The surface that this binder covers on bacterial SufE, a protein of iron-sulfur metabolism, is built from helices and neighboring loops. A tyrosine and several leucines offer nonpolar contact among charged and polar side chains.

The SufE sequence is: MSSNTHSRPEKLDKIVQKFKRRDNPKQKYEQLLWYAQKLEPMPETEKTPENKVSGCVSQVYITSTLDQGKIFYQGDSDAQLVKGLVAFLIAGLNGLTPQEIITLTPDFIEETGLQVSLTPSRANGFINIFKKMQQQAIFLSH

The starting design is a helical minibinder of 64 residues: NVADELEELIEQFIELERRYRIPKEDGRIFAAVMRAMESGDEAKMRRYRTELRAVVREIRRRNQ

Predicted complex (target, then binder):
Amino acid sequence: MSSNTHSRPEKLDKIVQKFKRRDNPKQKYEQLLWYAQKLEPMPETEKTPENKVSGCVSQVYITSTLDQGKIFYQGDSDAQLVKGLVAFLIAGLNGLTPQEIITLTPDFIEETGLQVSLTPSRANGFINIFKKMQQQAIFLSH
Amino acid sequence: NVADELEELIEQFIELERRYRIPKEDGRIFAAVMRAMESGDEAKMRRYRTELRAVVREIRRRNQ
């Protein structure tokens, strides 16, 4: 029965709820830009093709490490709203196990309301960033 | 493309509002811009791009 219980990591859920409470699209943009400000810049040496997220109009890079069975991400982008999306996902997923990330479904993205507030290219980019992070979790789990 | 340019202008405007403590405007214009981007109405998006560029430029000029 416990294996059938759907659960979202509490950290991620709290961030999703912050965006849900911001019904105004401008407020959602303000929240994303706040997250972008917290993101540490990535060294240029780490901005490699292997780390690049495909299918994004902007330049987006994600790296990951496994430490004591938990994944820690770093990321960067040349567009501030996209940087905010990267920071959102890092804040929600850092410190989770590969299995927790791999089994996570993307429906939390719809719950934020960001897909309606962003241009189609940015909304699609958000999903692609999440998929890249899941792909890295799969790789790190072997 | 015009939707991505308009989105960039929106992020610039929000950053300038913060930096210079510009009083919050009525949300009606912002909502109209968002609807134009969602609907793909290029004529409206081009008009809003022109207007928003002018607003951003004026804020920067006044506060340099």
């Amino acid at each position: 029965m416990s294996s059938n219980t759907h659960s979202r990591p509490e950290k991620l859920d709290k961030i999703v709820q912050k965006f849900k409470r911001r019904d105004n699209p401008k407020q959602k943009y303000e929240q994303l830009l706040w997250y972008a400000q917290k993101l540490e810049p990535m060294p240029e040496t780490e901005k490699t093709p292997e780390n690049k997220v495909s299918g994004c109009v902007s330049q987006v890079y994600i790296t990951s490490t496994l430490d004591q069975g938990k994944i820690f991400y770093q990321g960067d982008s040349d567009a501030q709203l996209v940087k905010g999306l990267v920071a959102f996902l890092i804040a929600g997923l850092n410190g989770l196990t590969p299995q927790e990330i791999i089994t996570l479904t993307p429906d939390f993205i719809e719950e934020t309301g960001l897909q309606v507030s962003l241009t189609p290219s940015r909304a699609n980019g958000f999903i692609n960033i999440f998929k890249k992070m899941q792909q890295q979790a799969i790789f790190l789990s072997h | 493309n015009v939707a991505d340019e308009l989105e960039e202008l929106i992020e610039q405007f929000i950053e300038l509002e913060r930096r210079y403590r510009i009083p919050k405007e009525d949300g009606r214009i912002f909502a109209a811009v968002m609807r134009a981007m969602e609907s793909g109405d290029e004529a409206k998006m081009r008009r809003y791009r022109t207007e928003l560029r002018a607003v951003v430029r004026e804020i920067r000029r006044r506060n340099q």

All structures and binding changes described here are computed predictions, not experimental observations.

At the start, the binder's first helix lays Glu7, Ile10, Glu11 and Ile14 across the target's Tyr29, Leu33 and Leu81, while its Glu17 pairs with target Lys26. From the second helix, Phe30 meets target Lys26 and Met34 covers target Pro25 and Tyr29. Each variant is made from the running best and compared with it.

Asp4Tyr, early in the first helix, leaves predicted affinity about the same. A hydrogen bond to target Ser121 gives way to ring packing against target Val57, apparently an even trade. The starting design stays.

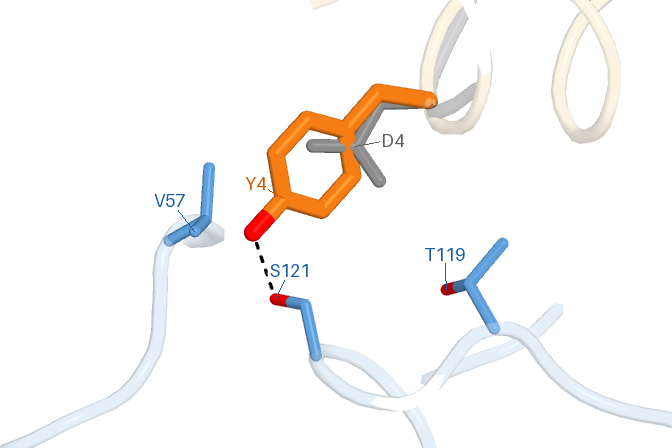
Asp4Tyr, with the old side chain gray, the new one orange, and target Val57, Thr119 and Ser121 blue. Throughout, dashed lines are the polar contacts of just the one model drawn; the text counts only contacts that most of the models share.

Glu7Lys, Glu8Phe and Glu11Ala, all in the first helix, are together computed to be unfavorable. Binder Glu7 had formed a salt bridge with target Arg122, which a lysine might repel. The variant cannot be placed reliably, however, and no single change can be blamed.

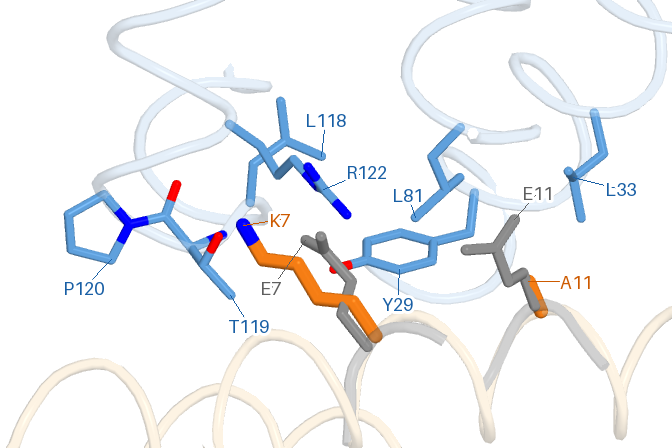
Glu7Lys and Glu11Ala, overlaid on the earlier pose, near target Tyr29, Leu81 and Arg122.

Glu7Leu, Glu11Gly and Glu15Ile bring a predicted gain. Leu7 gives up the salt bridge and lies against target Tyr29, Leu81 and Leu118. Gly11 loses the glutamate's packing, but its backbone hydrogen-bonds to target Tyr29, and Ile15 reaches target Leu33, Gln37 and Gln80. Binder Asp4 now pairs with target Arg122, while binder Met34 leaves target Pro25 and Tyr29. Removing carboxylates from a largely nonpolar patch plausibly lowers the cost of shedding water, though the credit cannot be divided. All three changes enter the running best.

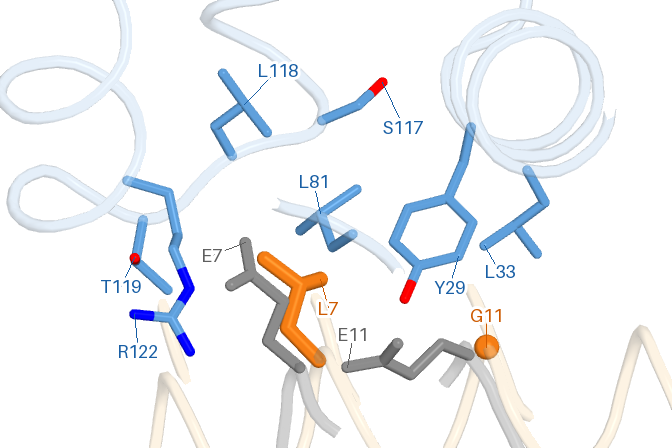
Glu7Leu and Glu11Gly with target Tyr29, Leu33, Leu81 and Leu118.

Ile15Gln, Glu25Gln and Phe30Gln produce a large predicted loss. Before the changes, binder Ile15 and Phe30 supplied nonpolar packing, and Glu25, in the second helix, paired with target Lys26. Polar, uncharged glutamine probably serves neither role well, although the new contacts are uncertain.

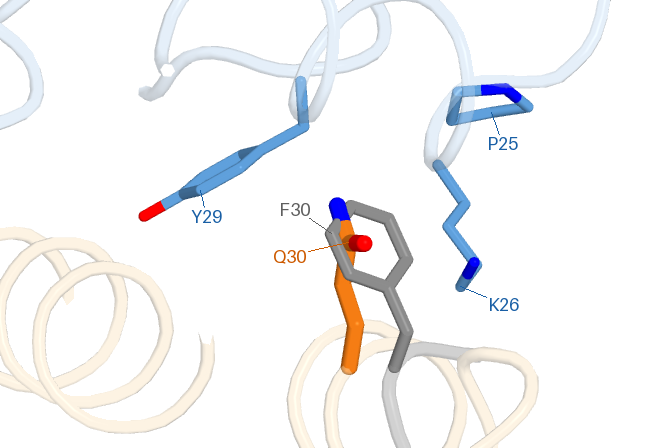
Phe30Gln beside target Pro25, Lys26 and Tyr29.

Gln12Glu is predicted to be tolerated. Neither side chain makes lasting contact with the target from this first-helix site, which may be why the added charge matters little. Gln12 is retained.

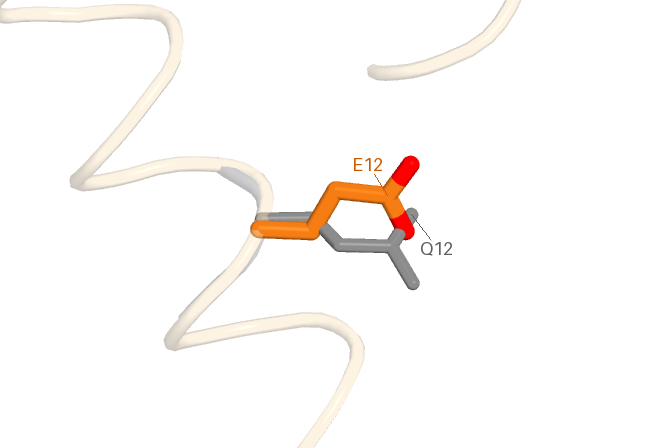
Gln12Glu, with no target residue near enough to show.

With Arg18Tyr, further along the same helix, predicted affinity is essentially unchanged. The arginine only grazes target Glu30 and the tyrosine finds no steady partner, so little seems to be at stake. The change is not kept.

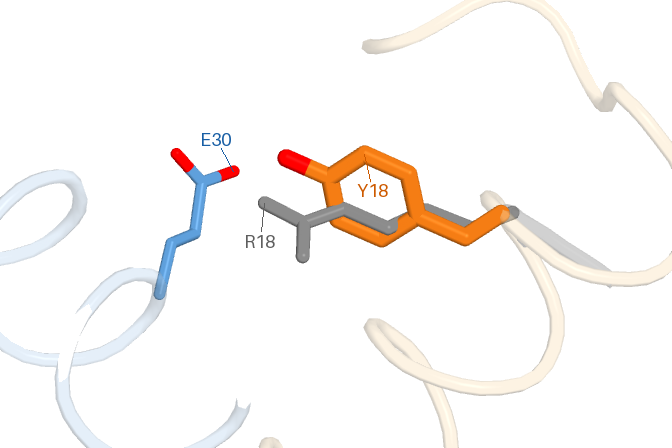
Arg18Tyr and target Glu30.

Asp4Ser gives a poorer predicted binder. In the running best, the aspartate hydrogen-bonds to target Thr119 and Ser121 and forms a salt bridge with target Arg122. Serine offers just a hydrogen bond to that arginine, suggesting that a small hydroxyl cannot replace the carboxylate's network.

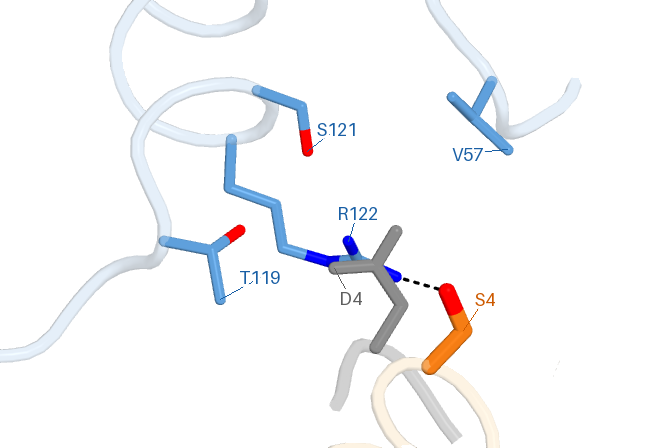
Asp4Ser among target Thr119, Ser121 and Arg122.

Gly11Asn is predicted to be damaging. Glycine lets the binder's backbone approach target Tyr29 closely enough to hydrogen-bond. An asparagine side chain may obstruct that approach, though no dependable bound structure emerges to confirm it.

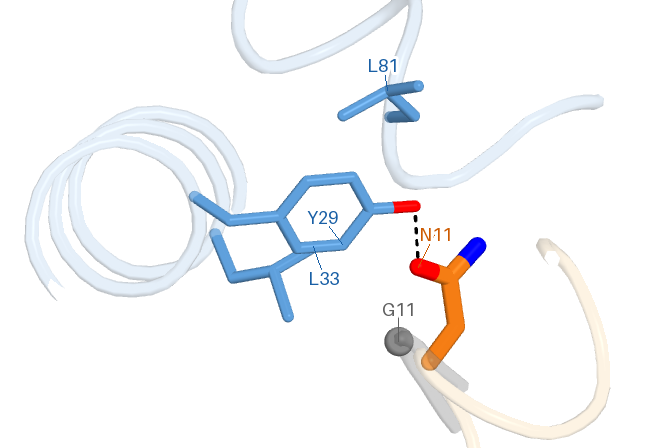
Gly11Asn facing target Tyr29, Leu33 and Leu81.

Predicted affinity is lower with Leu7Tyr, Ile14Leu and Ile15Lys. The original side chains together cover target Tyr29, Leu33 and Leu81. An added hydroxyl, altered branching or a new charge could each disturb that fit, and the variant's position is too uncertain to tell which.

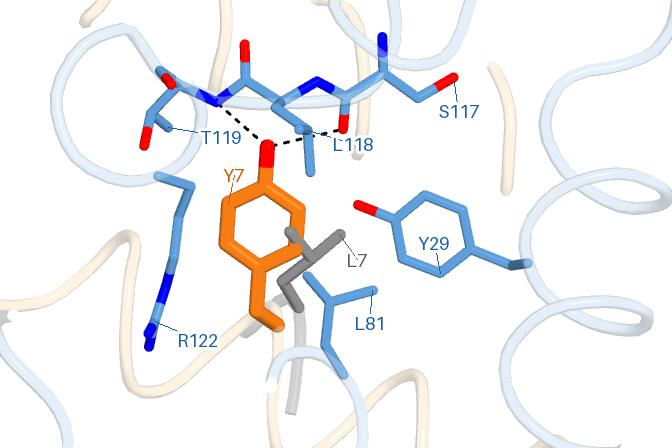
Leu7Tyr near target Tyr29, Leu81 and Leu118.

Asp4Tyr, now made in the current running best, is computed to be unfavorable. The tyrosine's contacts are unresolved, but the aspartate it replaces has taken over the pairing with target Arg122 from binder Glu7. This may explain why a once neutral change has become costly: a residue's value depends on its neighbors.

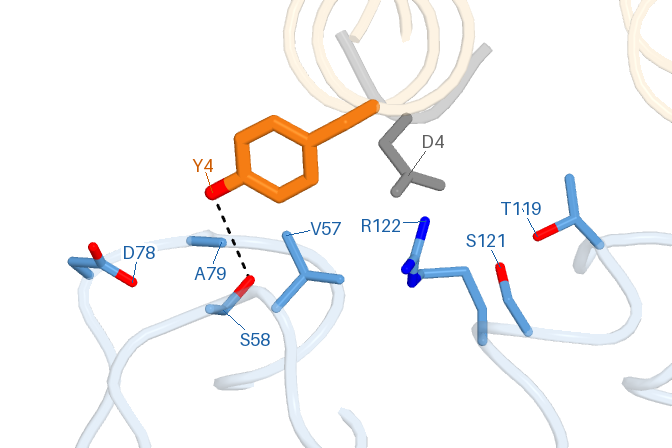
Asp4Tyr with target Val57, Thr119, Ser121 and Arg122.

Ile15Val makes neither a better nor a poorer predicted binder. The shorter side chain still rests on target Leu33 while losing target Gln37 and Gln80, which hints that the leucine is the more useful partner. Ile15 stays.

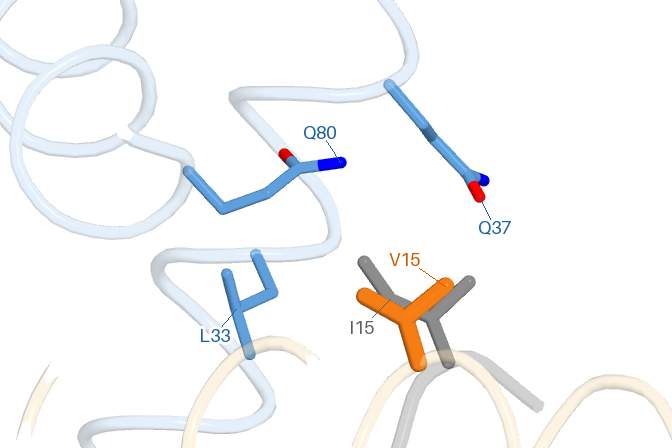
Ile15Val beside target Leu33, Gln37 and Gln80.

Leu7Trp is computed to be about neutral. The indole keeps the leucine's packing partners, adds target Val82 and Arg122, and hydrogen-bonds to the backbone of target Ser117. Meanwhile binder Glu8 leaves target Gln80 for Arg122, so gains and losses may cancel. The site evidently has room for a large ring, but Leu7 remains.

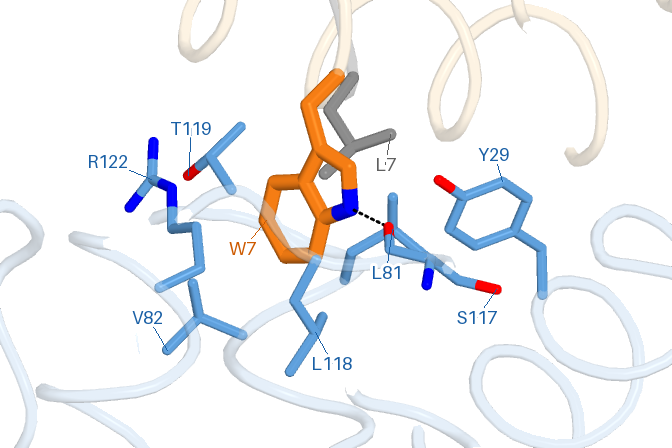
Leu7Trp among target Tyr29, Leu81, Val82, Ser117 and Arg122.

Ala3Trp, near the start of the first helix, brings a predicted loss. The alanine sits at the edge of contact with target Thr119. A bulky indole may crowd that loop, although its placement cannot be established.

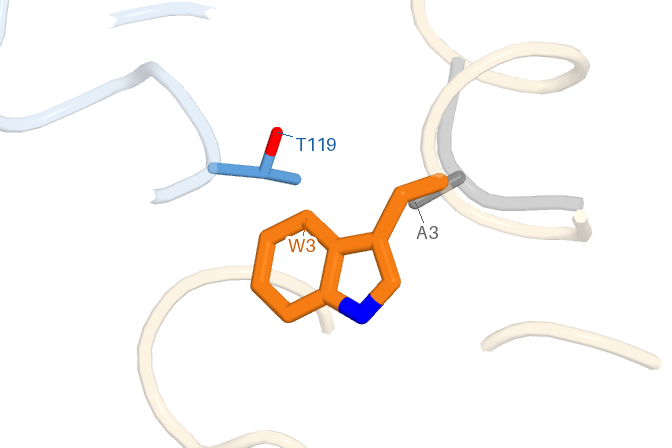
Ala3Trp next to target Thr119.

Arg18Lys is predicted to be tolerated. It preserves the charge and gives up only a marginal contact with target Glu30, again suggesting a peripheral position. The running best is unchanged.

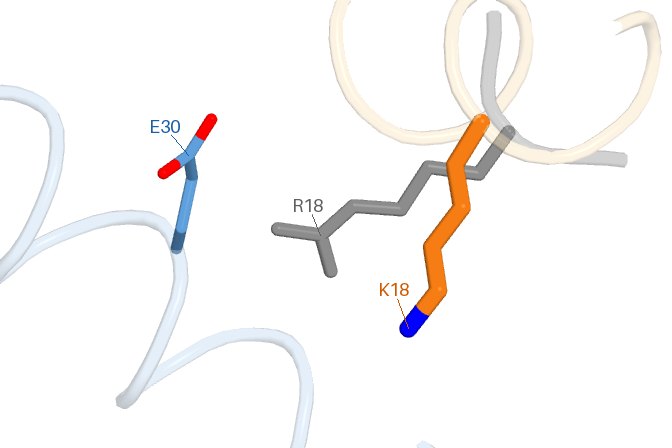
Arg18Lys and target Glu30.

Glu8Asp, Gly11Phe and Ile14Ala are jointly predicted to be damaging. Binder Glu8 had hydrogen-bonded to the backbone of target Gln80 and Leu81, which aspartate may be too short to reach. Phenylalanine adds bulk where the helix runs close to the target, and alanine removes much of a packing side chain. Without a trustworthy pose, all remain possible causes.

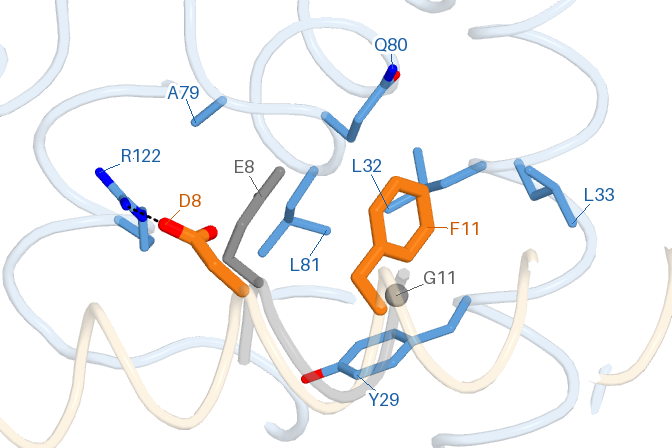
Gly11Phe and Glu8Asp near target Tyr29, Leu33, Gln80 and Leu81.

Asn1Gln, Glu8His and Arg18Asp yield a poorer predicted binder. Asn1, in the binder's terminal loop, had no stable contact and Arg18 very little, so suspicion falls on the loss of Glu8's hydrogen bonds. Yet Asp18 could also repel target Glu30, and the bound arrangement is undetermined.

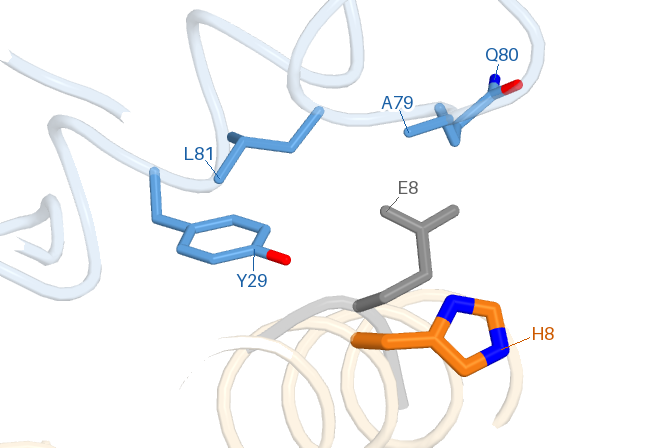
Glu8His beside target Ala79, Gln80 and Leu81.

Glu58Ser, in the third helix, is predicted to be advantageous. Neither residue holds a contact with the target. Elsewhere, binder Met34 returns from target Ser117 to Pro25 and Tyr29, and binder Leu7 loses its backbone hydrogen bond to that tyrosine. These shifts do not clearly explain the result, and any effect is presumably indirect. Ser58 is carried forward.

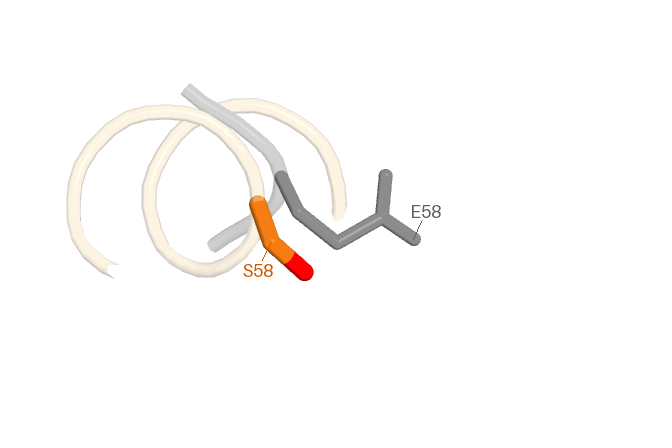
Glu58Ser, with no target residue close enough to appear.

Phe30Tyr, in the second helix, is computed to be favorable. The ring still lies against target Lys26 and Tyr29, though no longer Pro25, and the residue gains a hydrogen bond to the backbone of Lys26. The added hydroxyl probably anchors a ring that already fits. Tyr30 joins the running best.

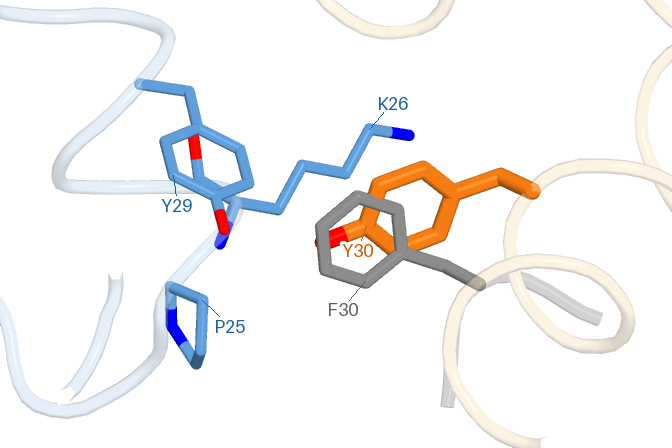
Phe30Tyr with target Pro25, Lys26 and Tyr29.

With Met37His, also in the second helix, predicted affinity is far lower. Both side chains merely brush target Thr119, so local contacts do not account for the drop. Binder Tyr30 loses its hydrogen bond and binder Met34 its contact with target Pro25, suggesting that histidine alters how this helix sits. Met37 is kept.

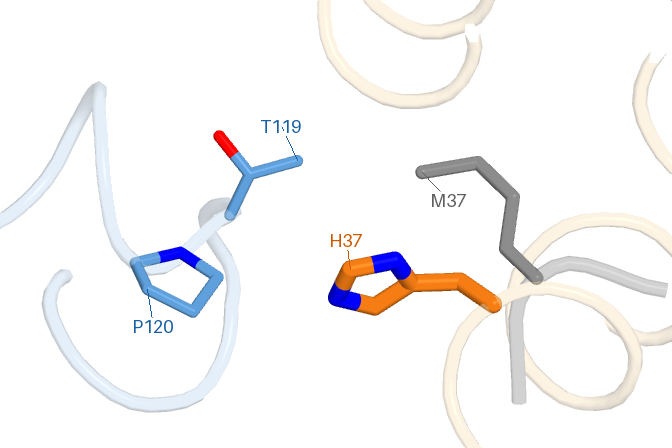
Met37His near target Thr119 and Pro120.

The best design overall combines Glu7Leu, Glu11Gly, Glu15Ile, Phe30Tyr and Glu58Ser. It is a far better predicted binder than the starting design, and its interface is modelled with confidence.

Its sequence is: NVADELLELIGQFIILERRYRIPKEDGRIYAAVMRAMESGDEAKMRRYRTELRAVVRSIRRRNQ

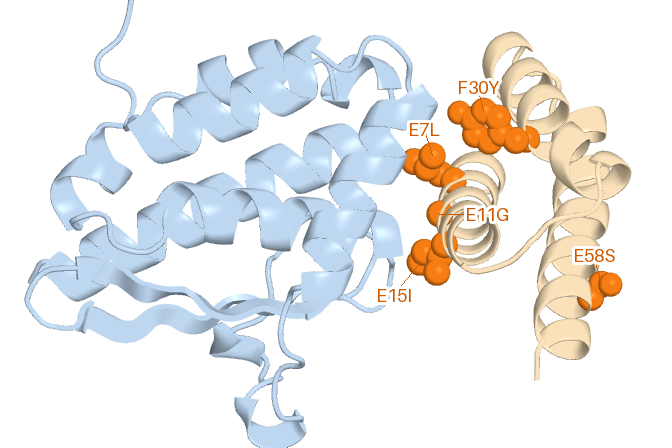
The final complex, with the target pale blue, the binder pale orange, and side chains that differ from the start as orange spheres.

Against this surface, the predictions favor a nonpolar helical face over the target's Tyr29, Leu33, Leu81 and Leu118. Binder Leu7, Ile10, Ile14 and Ile15 provide it, with glycine at position 11 apparently allowing a close approach. Position 7 also accepts tryptophan and position 15 valine, without benefit.

Around that patch, they favor polar groups with specific partners: binder Asp4 at target Thr119, Ser121 and Arg122, and binder Glu8 at the backbone of target Gln80. Binder Glu17 keeps its salt bridge to target Lys26, though no variant tests it. On the second helix, tyrosine is preferred to phenylalanine at position 30, while Met34 covers target Pro25 and Tyr29. Serine is favored at binder position 58 for unclear reasons.

The predictions argue against serine or tyrosine at binder position 4 once its aspartate engages target Arg122, and against a larger residue at 11, tryptophan at 3 and especially histidine at 37. Combined changes that make the nonpolar face more polar or replace binder Glu8 are also disfavored, although their individual costs are unknown.